This site on Glutaredoxin 1 from Pseudomonadota mixes greasy side chains with charges of both signs, spread over helices and loops. A binder has to cover the nonpolar parts without stranding the polar groups between them. Here the binder is a nanobody, and each mutant is compared with the template, meaning the best design so far. All structures and outcomes are computed, with the predicted interface as the basis for judgment, and nothing is measured.

Target: MITVYTKDFCPFCVQAKKQLDTMGFEYKEINIEADAKTRNWLIEQGHRTMPQIYHNGKLLVEGGAQGLAKLTEDEIRTLTGEFDFDISMKL

Starting nanobody: QVQLVESGGGLVQSGDSLRLSCTASGRSVSYQVVGWYRQAPGKRRELVADIDRYGGTYYADSVKGRFTISRDNTKDTVYLQMNSLKPEDTAVYYCNALDSYSSRFYWGKGTQVTVSS

Numbering runs sequentially along each chain rather than by an antibody scheme, and mutations are always in the nanobody.

## Y58G and S103R

Tyr58 in CDR2 rests on the target's helical Ala36 and Lys37, while Ser103 in CDR3 forms a backbone-to-backbone hydrogen bond with target Met50. With glycine and arginine in their places, the mutant is a much poorer predicted binder. It has no reliable pose, so lost ring packing and added bulk are both only possible causes.

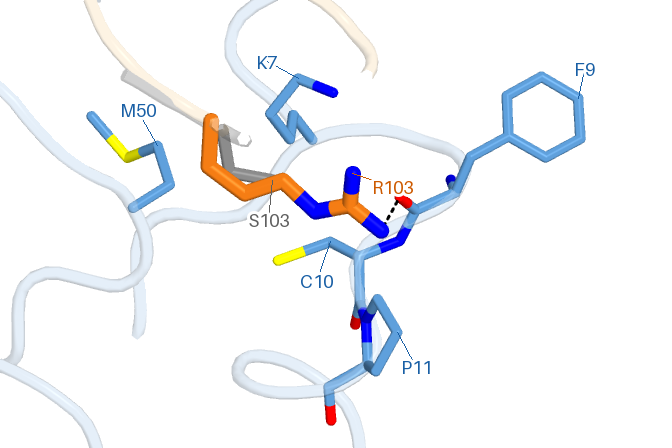
S103R beside target Lys7, Phe9 and Met50, with the old side chain gray, the new one orange and the target's residues blue. Throughout, dashed lines are the polar contacts of just the one model drawn; some don't hold up in repeat predictions, and the text doesn't count them.

## L98A and F105M

Both mutations fall in CDR3. Leu98 lies against target Lys7, and Phe105 covers target Ile43, Arg48 and Met50, pairing backbones with Arg48. A far poorer predicted binder results, with no dependable placement. Trimming a leucine and trading a ring for a flexible chain may remove too much nonpolar surface.

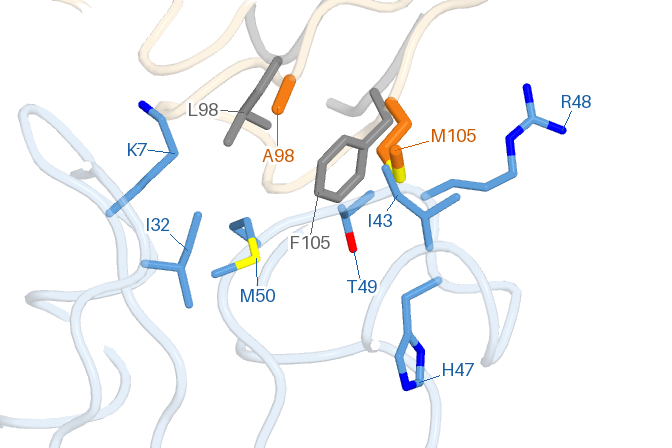
L98A and F105M laid onto the earlier design's pose, with target Lys7, Ile43, Arg48 and Met50.

## V33I and D99T

Val33 in CDR1 touches target Arg39, and Asp99 in CDR3 only grazes target Lys7. The mutant is a better predicted binder and becomes the template. Ile33 reaches target Glu33 as well as Arg39, and Thr99 hydrogen-bonds to Lys7 through its backbone, although framework Tyr37 loses its bond to target Asn40. Extra reach, a better-seated loop or both could account for the gain.

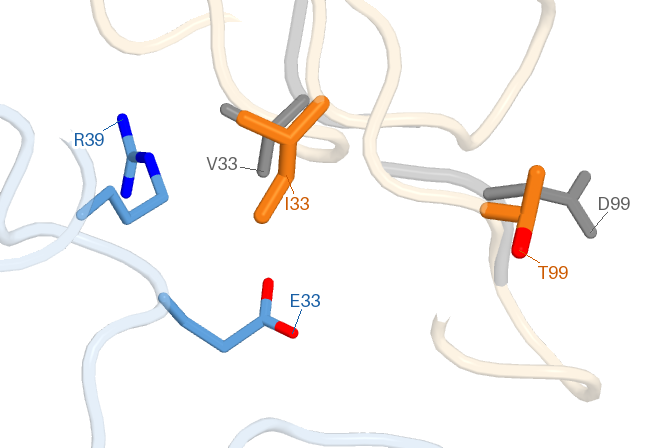
V33I and D99T, with target Glu33 and Arg39.

## L98Y

Leu98 now contacts both Lys7 and Met50 of the target. Tyrosine here makes a much poorer predicted binder, and its docking is uncertain. Together with the earlier alanine, this suggests a space suited to a medium-sized aliphatic side chain.

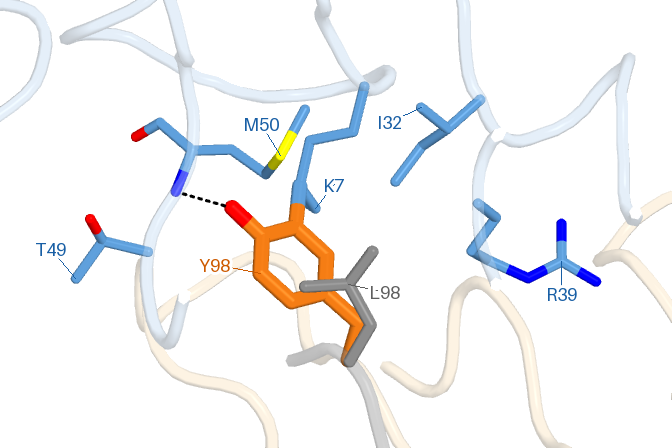
L98Y among target Lys7, Ile32, Arg39 and Met50.

## D52E and R104W

Asp52 in CDR2 brushes target Glu33 and Ala34, and Arg104 in CDR3 brushes target Arg48 and Thr49. The double mutant is a far poorer predicted binder. No convincing pose emerges, and such light original contacts do not explain the loss.

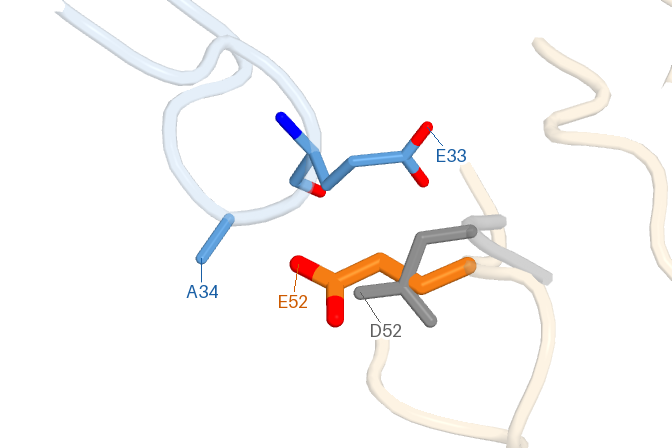
D52E near target Glu33 and Ala34.

## D52N and F105W

Asp52 sits at the edge of target Glu33 and Ala34, and Phe105 lies over target Ile43, Arg48 and Met50. Together these mutations give a better predicted binder, and both pass into the template.

Asn52 hydrogen-bonds to the backbone of target Glu33. Trp105 keeps the old contacts and adds target Leu42, His47 and Thr49, while Tyr37 regains its bond to target Asn40. Neutralizing an acid near a glutamate and spreading a larger ring over the patch are both plausible benefits, though their shares are unknown.

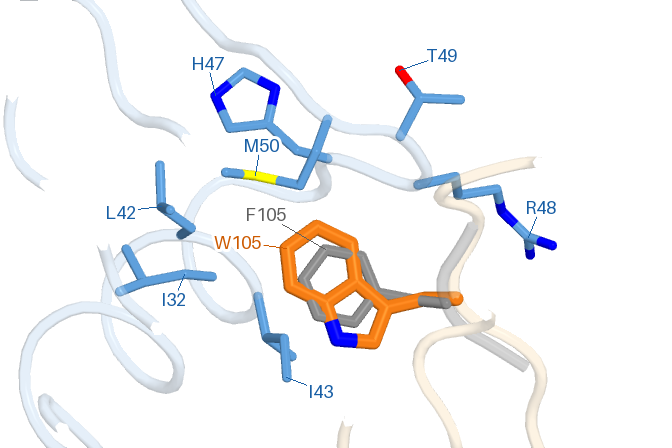
F105W with target Leu42, Ile43, His47, Arg48, Thr49 and Met50.

## Y54R and S103L

Tyr54 in CDR2 hydrogen-bonds to target Asp8 and leans on Glu33. Ser103 bonds to target Lys7 and lies against Met50, whose backbone it pairs with. The result is a much poorer predicted binder. Arg54 finds no lasting partner. Leu103 keeps the backbone pairing and reaches target Phe12, but drops the Lys7 bond, and Tyr101 leaves target Pro11. The new greasy contact apparently cannot repay these losses.

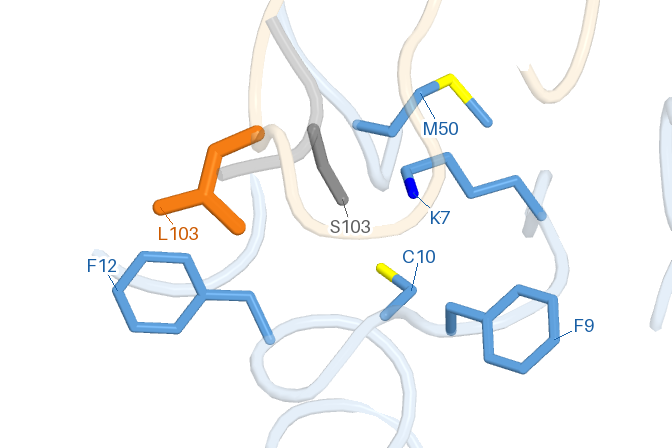
S103L with target Lys7, Phe12 and Met50.

## N96T and Y101H

In CDR3, Asn96 scarcely meets target Ile43, whereas Tyr101 packs against target Phe9 and Pro11. This mutant is a poorer predicted binder. Neither new residue holds a contact, and Tyr54 and Ser100 lose hydrogen bonds, although Arg53 gains a salt bridge to target Asp8. The smaller, more polar histidine may cover the two target rings less well.

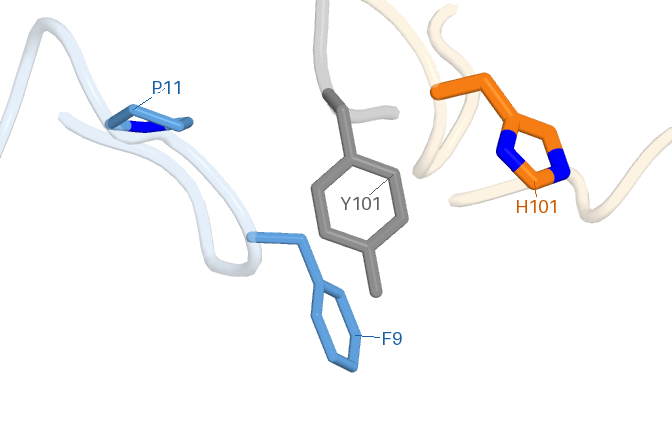
Y101H near target Phe9 and Pro11.

## I33T and W105F

Ile33 rests on target Arg39, and Trp105 spans target Leu42, Ile43 and His47 through Met50. Shrinking both yields a poorer predicted binder. Thr33 still touches Arg39, as Phe105 now does, but the smaller ring gives up Leu42, His47 and Thr49. Tyr101 also slips off target Pro11. Reduced coverage is a likely cause, though threonine's polarity may contribute.

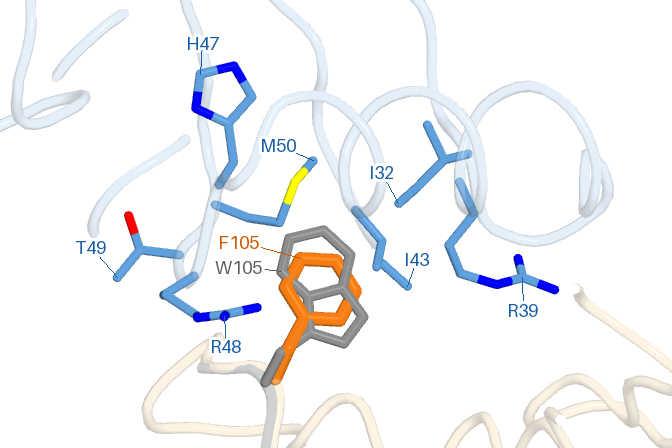
W105F with target Arg39, Ile43, His47, Arg48, Thr49 and Met50.

## Y58K and S100N

Tyr58 contacts target Ala36, and the backbone of Ser100 in CDR3 hydrogen-bonds to target Lys7. The pair makes a poorer predicted binder. Lys58 still meets Ala36, but Asn100 only skims Lys7 and Phe9. New bonds from Arg53 and Tyr101 to the target's backbone seem not to offset the lost Lys7 bond, or perhaps the positive charge placed near target Lys37.

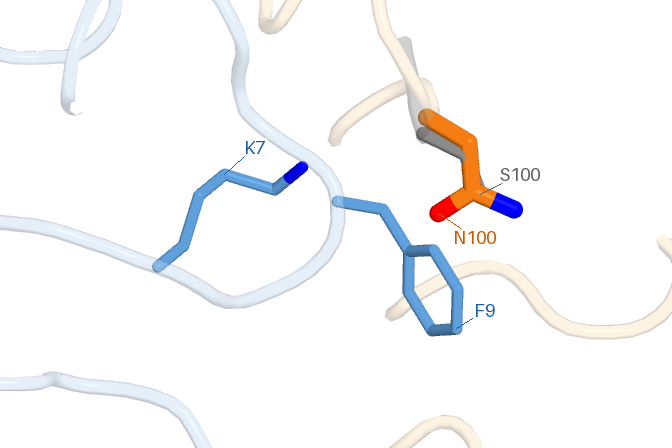
S100N beside target Lys7 and Phe9.

## S103Q

Ser103 holds target Lys7 by a hydrogen bond and Met50 by packing and backbone pairing. With glutamine, the design is a far poorer predicted binder. Gln103 keeps both bonds and adds contacts with target Phe9, Cys10 and Phe12. However, Tyr101 loses its packing on Phe9 and Pro11, and Thr99 its bond to Lys7. The longer side chain probably gains its contacts by displacing its neighbors.

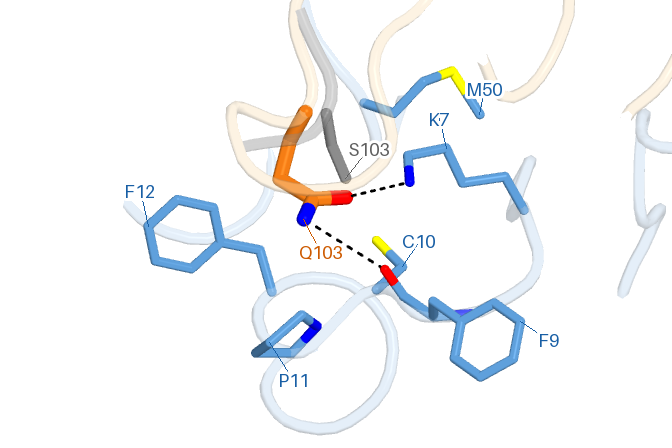
S103Q with target Lys7, Phe9, Cys10, Phe12 and Met50.

## Q32Y

Gln32 in CDR1 both packs against and hydrogen-bonds to target Lys7 and Glu33. The tyrosine mutant is a better predicted binder and takes over as the template. Tyr32 has no persistent target contact, while Arg53 gains a bond to the backbone of target Asp8. The benefit may be indirect, since the contacts alone do not explain it.

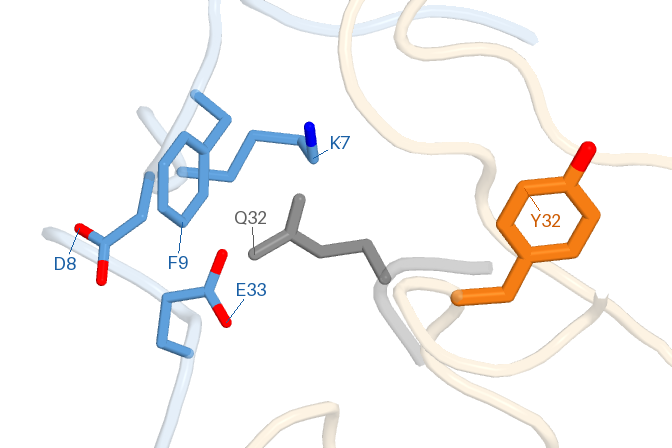
Q32Y near target Lys7, Asp8, Phe9 and Glu33.

## Y101H and S103R

Tyr101 covers target Phe9 and Pro11, and Ser103 engages target Lys7 and Met50. Changing both leaves a much poorer predicted binder. His101 again makes no stable contact. Arg103 keeps the backbone pairing and extends to target Phe12 and Gln66, but loses Lys7. This fits a need for tyrosine at 101 and a small residue at 103, without separating the two.

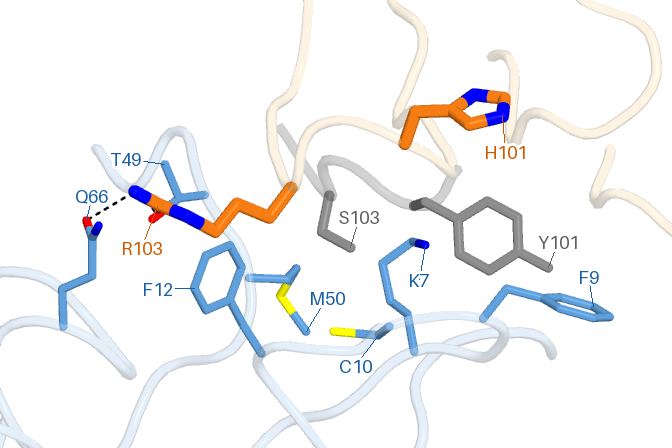
S103R and Y101H with target Lys7, Phe9, Phe12, Met50 and Gln66.

## R53K and S100Y

Arg53 in CDR2 forms a salt bridge with target Glu33, packs on Phe9 and bonds to the Asp8 backbone, despite the like charge of nearby Lys7. Ser100 bonds to target Lys7 through its backbone. The mutant is a poorer predicted binder. Lys53 retains the salt bridge but not the Asp8 bond. Tyr100 keeps its bond and adds Phe9 packing, while Ser103 stops packing on target Met50. Arginine's broader hydrogen-bonding group may matter, or tyrosine may crowd the loop.

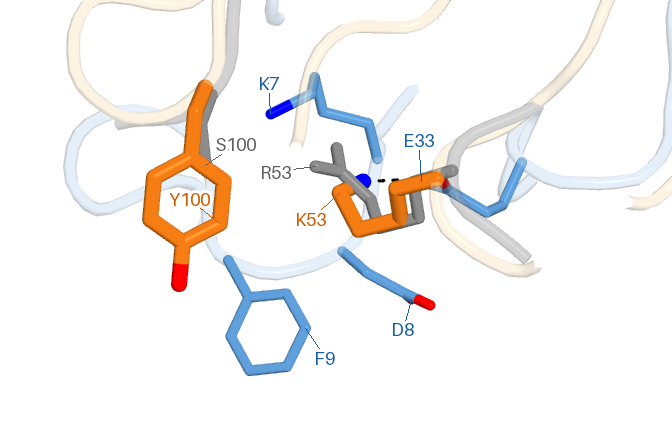
R53K and S100Y with target Lys7, Asp8, Phe9 and Glu33.

## L98Q and Y101N

Leu98 sits against target Lys7 and Met50, and Tyr101 against target Phe9 and Pro11. Two amides in their place produce a far poorer predicted binder with no trustworthy pose. Polar groups are presumably ill suited to these packing roles.

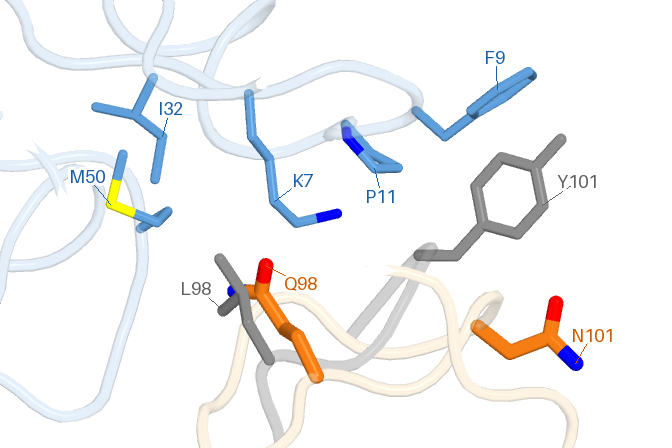
L98Q and Y101N with target Lys7, Phe9, Pro11 and Met50.

## T99D and W105F

These mutations restore two starting residues, replacing Thr99, whose backbone bonds to target Lys7, and Trp105, which spans the patch around target Ile43 and Arg48. The outcome is a much poorer predicted binder. Asp99 hardly reaches Lys7, and Phe105 loses target Leu42, His47 and Thr49. Tyr101's packing and Ser103's Lys7 bond also vanish, suggesting that CDR3 loosens as a whole.

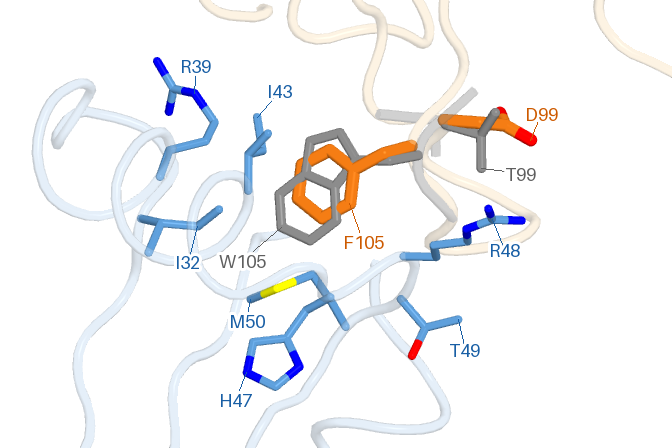
W105F and T99D, with target Ile43, His47, Arg48, Thr49 and Met50.

## What this target wants

The best design carries Q32Y, V33I, D52N, D99T and F105W. It is a far better predicted binder than the start, with a confidently modelled interface.

Final nanobody: QVQLVESGGGLVQSGDSLRLSCTASGRSVSYYIVGWYRQAPGKRRELVADINRYGGTYYADSVKGRFTISRDNTKDTVYLQMNSLKPEDTAVYYCNALTSYSSRWYWGKGTQVTVSS

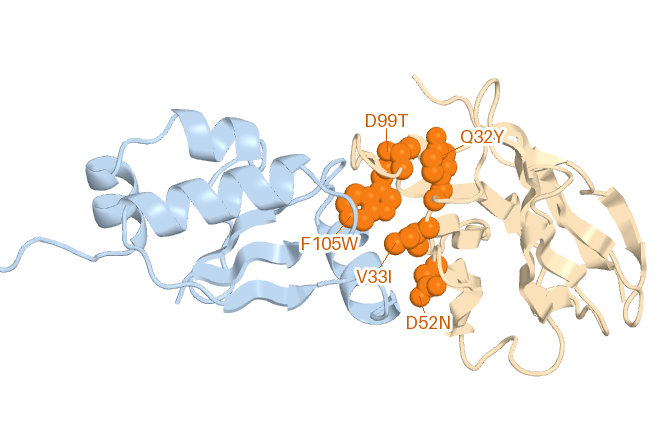
The final complex, with the target pale blue, the binder pale orange and side chains that differ from the start as orange spheres.

The predictions favor an interface led by CDR3. They prefer a broad aromatic at 105 over the target's Leu42, Ile43 and His47 through Met50, leucine at 98 against Lys7 and Met50, and tyrosine at 101 on Phe9 and Pro11. Small, neutral Thr99, Ser100 and Ser103 supply hydrogen bonds to target Lys7.

Around this core, the favored design has Asn52, Arg53 and Tyr54 meeting target Asp8 and Glu33, and Ile33 and Asp50 meeting target Arg39. Tyr37, Leu47, Tyr58 and Trp107 lie along the target helix, and Tyr32 appears to help indirectly. Many of these preferences rest on paired mutations or on contacts alone.

The clearest things to avoid are a longer side chain at 103 and tyrosine in place of Leu98. More tentatively, the predictions disfavor other replacements at 98, smaller residues at 101 or 105, and acids at 52 or 99. Extra contacts appear to be worth little if they unseat the rest of CDR3.